Interviewer: A tryptophan sits on a strand at this site of the target, a MaoC-like domain-containing protein from Clostridia. How does the minibinder meet it?

The target: MYFDEMKLGMSVEVAPAVIYKDKMLAFAKEYDDLPMHTDEEYAKTTHFGKLIAPGVMSFMAVWAKYLEVDFFGNELLAGKSTKIEWHKPVFAEDVLTGKATITNLVKRNDKNGIVAVSFDVYNQKGELVLTNVTEAIVKCRLQ

The starting binder: MTQKEYFRRMMQLLIRNPFGRPFDGLFDHSSVEIRFDDPDEDGNYSATVRVRASNDDDDGDSYSAMYRFDFAAD

Co-folded model of the target and the binder:
């Protein structure tokens, strides 16, 4: 999709991402080996009361599903920025769903523009667990 | 920056970031913002990483930090 074809509020549903316990533990052992993510007895003593997924792991799970949408196709030139906000803990076997929406469009020149995509992610209880705003540089159709 | 390089650098900064971890047991809310500057004429570029964390309580702890990383072309 070319920059010129985009509209504010244009949106797409993203396939659900399941936070599998075995993948959560494997990620934590390699990249975020803290007792809150790996030690069930320790996790019972925390204010969460059980293991929580590393925040980056939760984001990567939903990001993989967002990439399957291929929102911009071959007209995607580059990434510019990403901002991730974590609002609630994510637990093993949580199902994360979300909707990606175009929230800003800034034409840079005749060749490209910057598109902001907001991605709100909810768990199976309908709670907002994370938000993401990504800026991408997308090709213009113009000659 | 190409899409492939952007994803690689984004993941590198998120996974190996020792600066702050979401929900490390100290904070109710946290965020990470990564912004890439345009490459210079030699293809070199930089990224700014902003990390924030806070608690809901008015007298709760808060944390804010900003880091800059430089990357050579390729």
């Amino acid at each position: 999709m070319y920059f010129d074809e985009m509209k504010l509020g244009m949106s797409v549903e993203v396939a659900p991402a399941v936070i599998y316990k075995d993948k959560m533990l494997a990620f934590a052992k390699e990249y975020d080996d803290l007792p809150m993510h790996t030690d069930e007895e320790y996790a019972k003593t925390t204010h969460f009361g059980k293991l929580i997924a590393p925040g980056v792991m939760s984001f990567m799970a939903v990001w993989a599903k967002y990439l399957e949408v291929d929102f911009f196709g071959n007209e995607l030139l580059a990434g510019k920025s990403t901002k991730i906000e974590w609002h609630k803990p994510v637990f093993a076997e949580d199902v994360l769903t979300g909707k990606a929406t175009i929230t800003n469009l800034v034409k840079r020149n005749d060749k490209n523009g910057i598109v902001a995509v907001s991605f709100d992610v909810y768990n199976q209880k309908g709670e907002l667990v994370l938000t993401n705003v990504t800026e991408a540089i997308v090709k213009c159709r113009l000659q | 920056m190409t899409q492939k390089e952007y994803f690689r650098r984004m993941m590198q900064l998120l996974i190996r970031n020792p600066f702050g971890r979401p929900f490390d047991g100290l904070f109710d809310h946290s965020s990470v913002e990564i912004r890439f500057d345009d490459p210079d004429e030699d293809g070199n570029y930089s990224a700014t990483v902003r990390v924030r964390a806070s608690n809901d309580d008015d007298d709760g702890d808060s944390y804010s930090a900003m880091y800059r990383f430089d990357f050579a072309a390729d």

Designer: The binder's first strand pairs with the target's K80 to W86, ending at that tryptophan, while its first helix covers the target's V56, F59, M60 and W63. Every structure and binding effect here is a model's prediction, not an experimental finding.

Interviewer: Mutations are always in the binder, and the residues they touch are the target's. Take F7N, R16E and S30A. F7 rests on W63 and L67, R16 has no steady partner, and S30 pairs with W86's backbone. Is the predicted effect positive, negative or null?

Designer: Strongly positive, making this the current lead. N7 hydrogen-bonds to W63, A30 keeps the pairing, and E16 stays free. Asparagine may suit the tryptophan's ring NH, though no mutation is isolated.

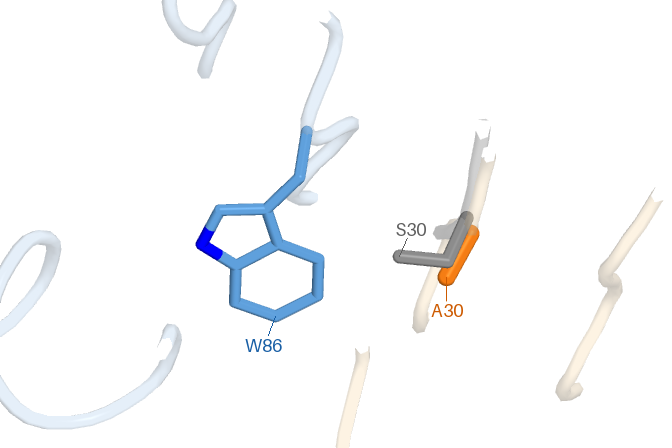
S30A beside W86, with the old side chain gray, the new one orange and target residues blue. Only one of the repeated predictions is pictured each time, with dashes for its possible hydrogen bonds; the text goes by what most predictions agree on, which may be fewer bonds.

Interviewer: Categorise L14Q, E33R and F36L. L14 sits against V56, F59 and I84, E33 against K83, and F36 bonds to K80 through its backbone.

Designer: Sharply affinity-reducing in the prediction, with no reliable pose. A polar amide in a greasy pocket, or arginine beside lysine, could be responsible.

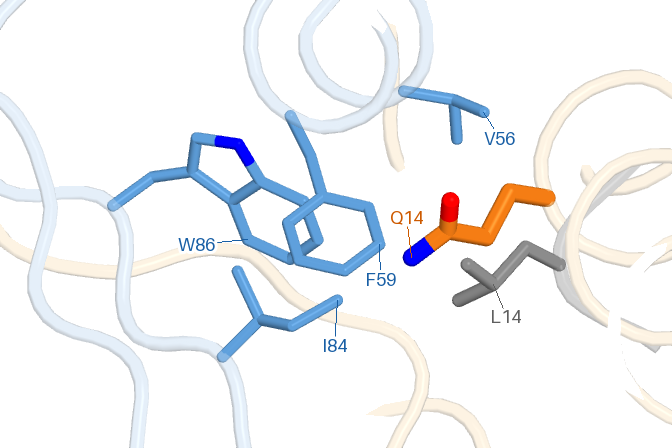
L14Q on the earlier pose, near V56, F59, I84 and W86.

Interviewer: Should D24V, V32W and I34N keep, gain or lose binding? D24 grazes M36; V32 pairs with I84 and touches W86; I34 pairs with and lies against T82.

Designer: Likely lose it. The pairing survives, and V24 reaches G55 and W86, but the binder's P22 and F23 leave W86. The newcomers may crowd them out.

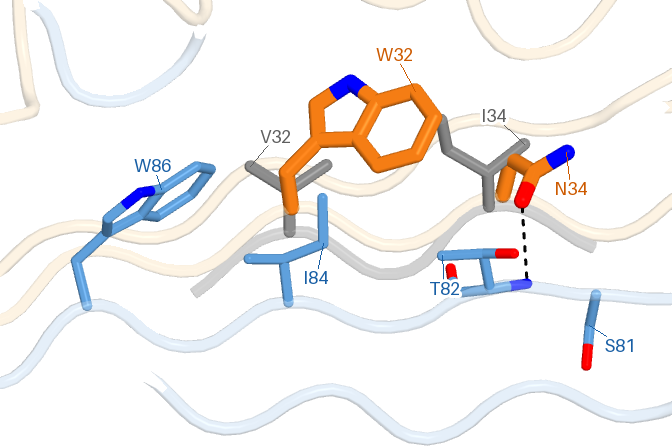
V32W and I34N with S81, T82, I84 and W86.

Interviewer: Before I order N7A, A30E and D38L, do they hurt? N7 bonds to W63, A30 pairs with W86, and D38 forms salt bridges with K80 and R108.

Designer: Yes, predicted binding suffers badly. E30 still pairs, but A7 and L38 hold nothing steadily. Losing those polar links probably matters.

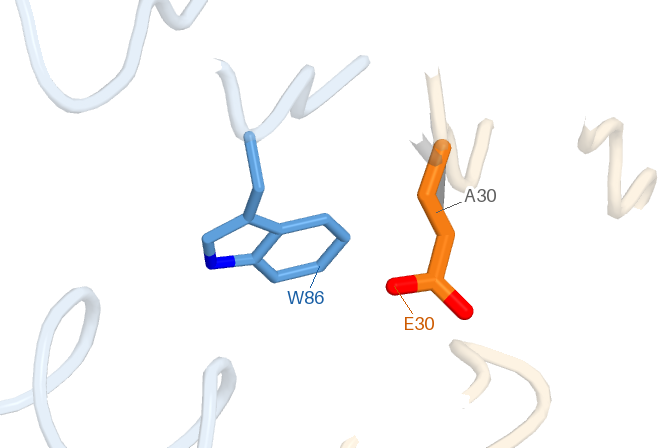
A30E beside W86.

Interviewer: Hypothetically, are D24F and I34M better or worse? D24 only brushes M36, while I34 rests on T82.

Designer: Worse, as modelled. F24 covers W86 through P89, but the binder's P22 loses W86 and its F23 loses K88. M34 keeps only the backbone pairing. The new contacts seem to displace useful ones.

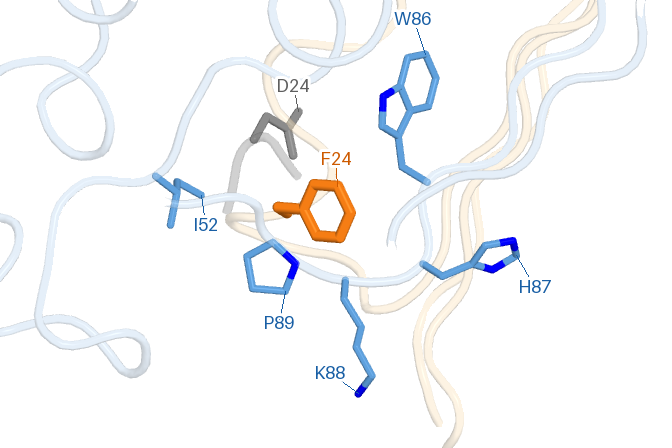
D24F among I52, W86, H87, K88 and P89.

Interviewer: What is the predicted effect of L14F and F36Y? L14 fills the V56, F59 and I84 pocket; F36 bonds to K80.

Designer: Strongly negative. Y36 adds packing against K80, but F14 trades F59 and I84 for W86, and the binder's Y6 loses its hold on G79 through S81. The ring may be too bulky for the pocket.

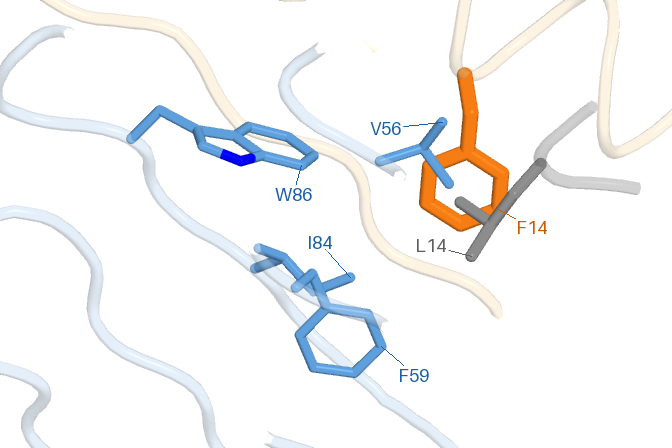
L14F with V56, F59, I84 and W86.

Interviewer: How would you class Q3M and I34R? Q3 touches L76, and I34 touches T82.

Designer: Heavily affinity-reducing, by prediction, and no dependable pose emerges. A long, charged side chain may fit poorly against T82, though Q3M could contribute.

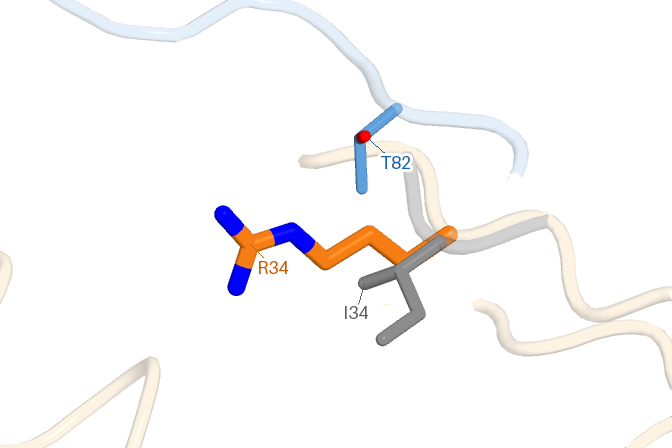
I34R beside T82.

Interviewer: Keep, gain or lose for L14A, R21Y and D37N? L14 occupies its pocket, R21 bridges to D32 and bonds to Y31's backbone, and D37 skims K80.

Designer: Likely a large loss, with the placement uncertain. Alanine would leave a cavity, and tyrosine cannot form the salt bridge.

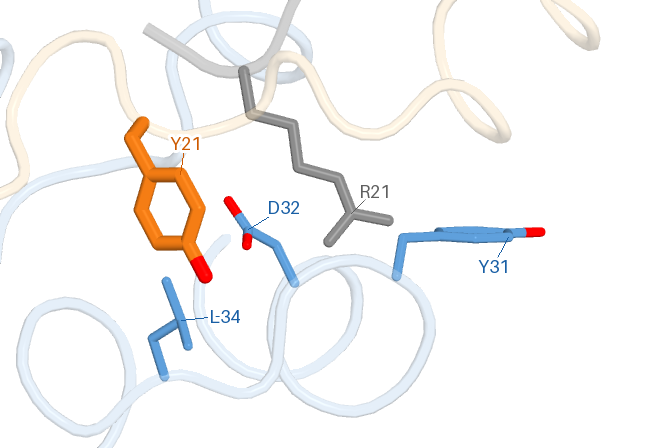
R21Y on the earlier pose, near Y31, D32 and L34.

Interviewer: Would M1L, Y6N and D24P hurt? M1 grazes L77 through G79, D24 grazes M36, and Y6 lies along G79 to S81, bonding to the S81 and T82 backbones.

Designer: Yes, predicted binding drops. L1 stays marginal, P24 has no stable contact, and the binder's F23 leaves W86 and K88. N6 holds only G79, probably lacking tyrosine's reach.

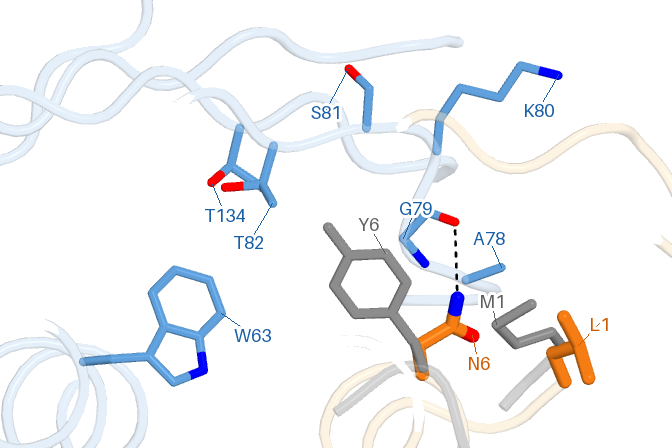
Y6N and M1L with W63, A78 through T82, and T134.

Interviewer: Better or worse with M1L, F23N and V32S? M1 is peripheral, F23 covers W86, H87 and K88, and V32 meets I84 and W86.

Designer: Worse, in the model. L1 and S32 keep their predecessors' contacts, while N23 lets go. The missing aromatic ring is a plausible cause.

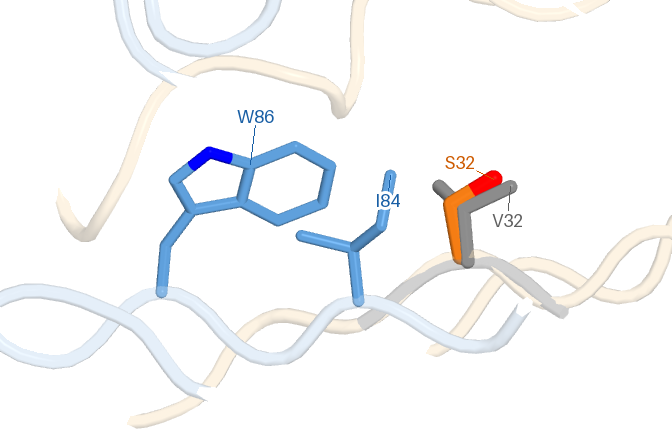
V32S beside I84 and W86.

Interviewer: Positive, negative or null for R21F, V32Y and R35T? R21 bridges to D32, V32 touches W86, and R35 lies on S81 and bridges to E135.

Designer: Predicted to be very negative. F21 moves to V56, Y32 keeps its partners, and T35 retains only S81. Both salt bridges vanish, which may explain much of it.

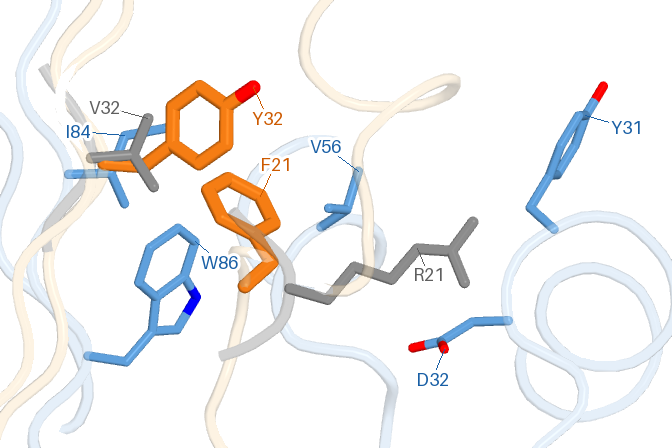
V32Y and R21F with Y31, D32, V56, I84 and W86.

Interviewer: Categorise Q3F and M11K. Q3 touches L76, and M11 rests on M60 and W63.

Designer: Affinity-enhancing, as computed; both join the current lead. F3 nestles among W63, L67, L76, A78 and G79 and pairs with L77's backbone, while K11 keeps only M60. Filling that hydrophobic patch probably helps, though the mutations come together.

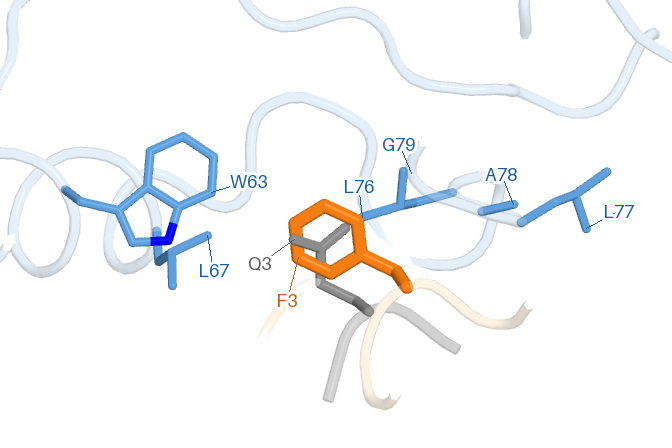
Q3F among W63, L67 and L76 through G79.

Interviewer: What should I expect from I15L, G25E and V32I? I15 contacts Y31 and M60, G25 brushes M36, and V32 meets I84 and W86.

Designer: They likely keep binding about level, so the current lead stays. L15 adds the target's F27, E25 remains marginal, and I32 keeps its partners. Similar aliphatic shapes appear tolerated.

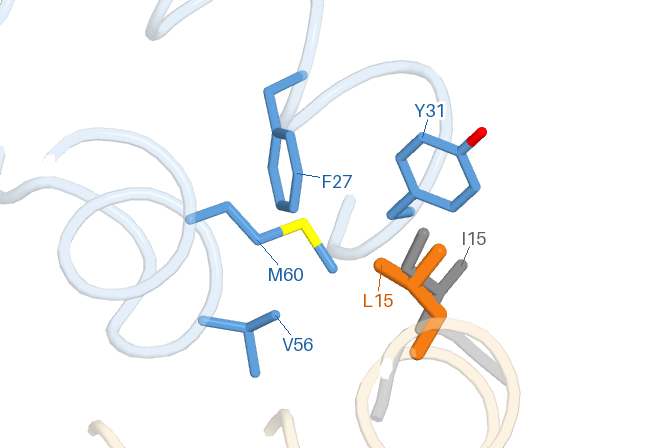
I15L with F27, Y31, V56 and M60.

Interviewer: Do R21K, S31I and F36L hurt? R21 holds Y31 and D32, S31 touches E85, and F36 pairs with K80.

Designer: No, they are predicted to be essentially neutral and aren't carried forward. K21 keeps the D32 bridge, I31 adds K83, and L36 still pairs. Preserving charge and backbone bonds may be enough here.

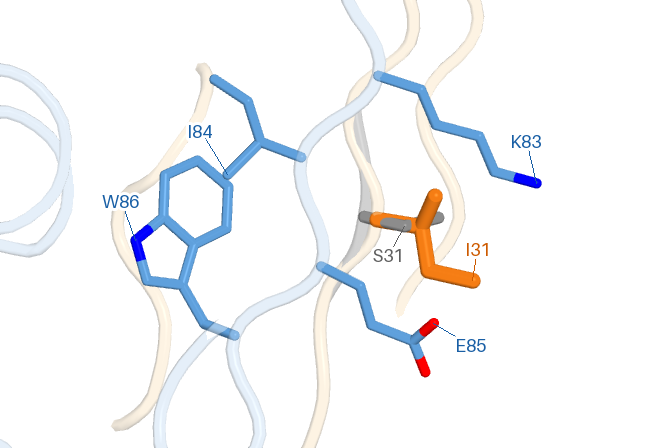
S31I with K83, I84, E85 and W86.

Interviewer: Are M1Y and D24R better or worse? M1 skims L77 through G79. In the current lead, D24 touches L34 and bonds to H37, close to the like-charged D32.

Designer: Worse, computationally. Y1 gains a hold on A78 and G79, but R24 drops H37, and the binder's F23 leaves H87 and K88. Disturbing that loop may outweigh removing the repulsion.

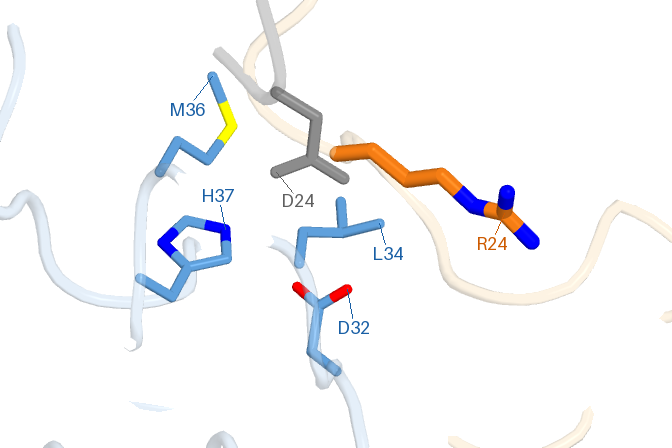
D24R near D32, L34, M36 and H37.

Interviewer: What is the predicted effect of F3R, Y6R and F23A? F3 fills the patch by W63, Y6 lines G79 to S81, and F23 covers W86 to K88.

Designer: Severely negative. R3 holds just G73 and L76, R6 just A78 and G79, and A23 nothing steady. Broad aromatic packing is presumably hard to replace.

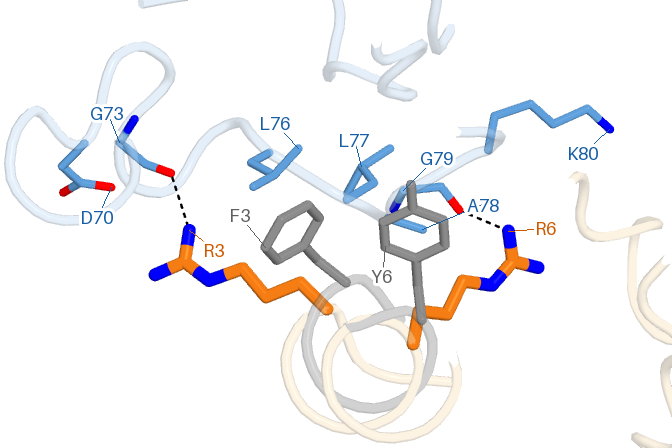
F3R and Y6R with D70, G73 and L76 through K80.

Interviewer: Classify D24P, R35E and F36Y. D24 bonds to H37, R35 bridges to E135, and F36 pairs with K80.

Designer: Strongly affinity-reducing in the model, without a trustworthy pose. Glutamate would repel E135, although the other mutations may share the blame.

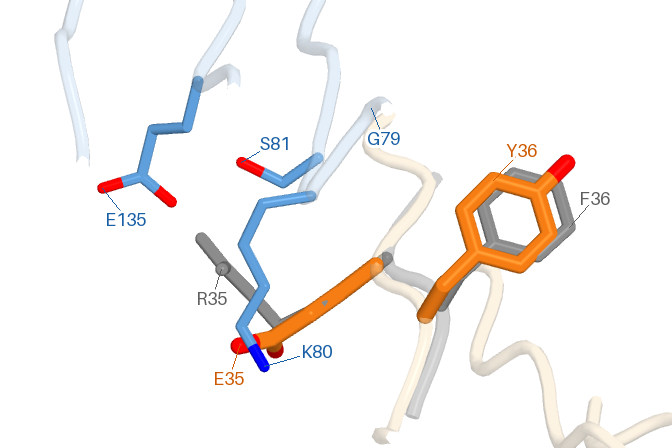
R35E and F36Y with G79, K80, S81 and E135.

Interviewer: Which design comes out best?

Designer: The one carrying Q3F, F7N, M11K, R16E and S30A, with a confidently modelled interface and far better predicted binding than the start.

Its sequence: MTFKEYNRRMKQLLIENPFGRPFDGLFDHASVEIRFDDPDEDGNYSATVRVRASNDDDDGDSYSAMYRFDFAAD

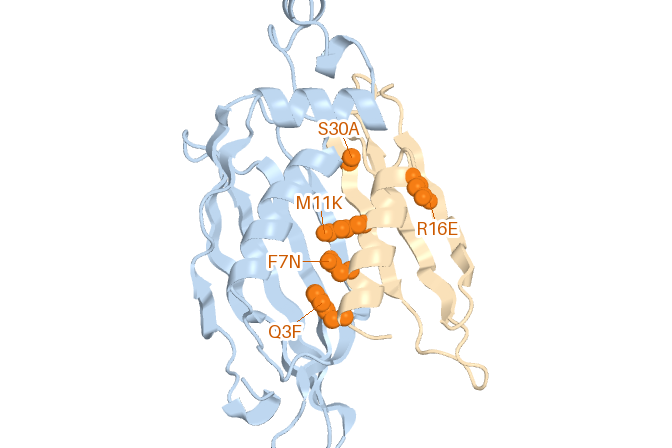
The final complex, target pale blue and binder pale orange, with side chains changed from the start as orange spheres.

Interviewer: What does this target want from a binder?

Designer: The predictions favor a strand paired with the target's K80 to W86, with valine or isoleucine at binder position 32 and isoleucine at 34. On the helix, they favor aromatics at 3 and 6, asparagine at 7 facing the target's W63, and leucine at 14 in its hydrophobic pocket. Positive charges at 21 and 35 meet the target's D32 and E135, and aspartate at 38 meets its K80 and R108.

Since the mutations come in groups, these individual preferences are inferences. The mutants predicted to fare worse suggest avoiding lost salt bridges, a smaller, larger or polar residue at 14, bulky rings at 32, and changes at 23 or 24 that loosen the binder's F23 from the target's W86 to K88.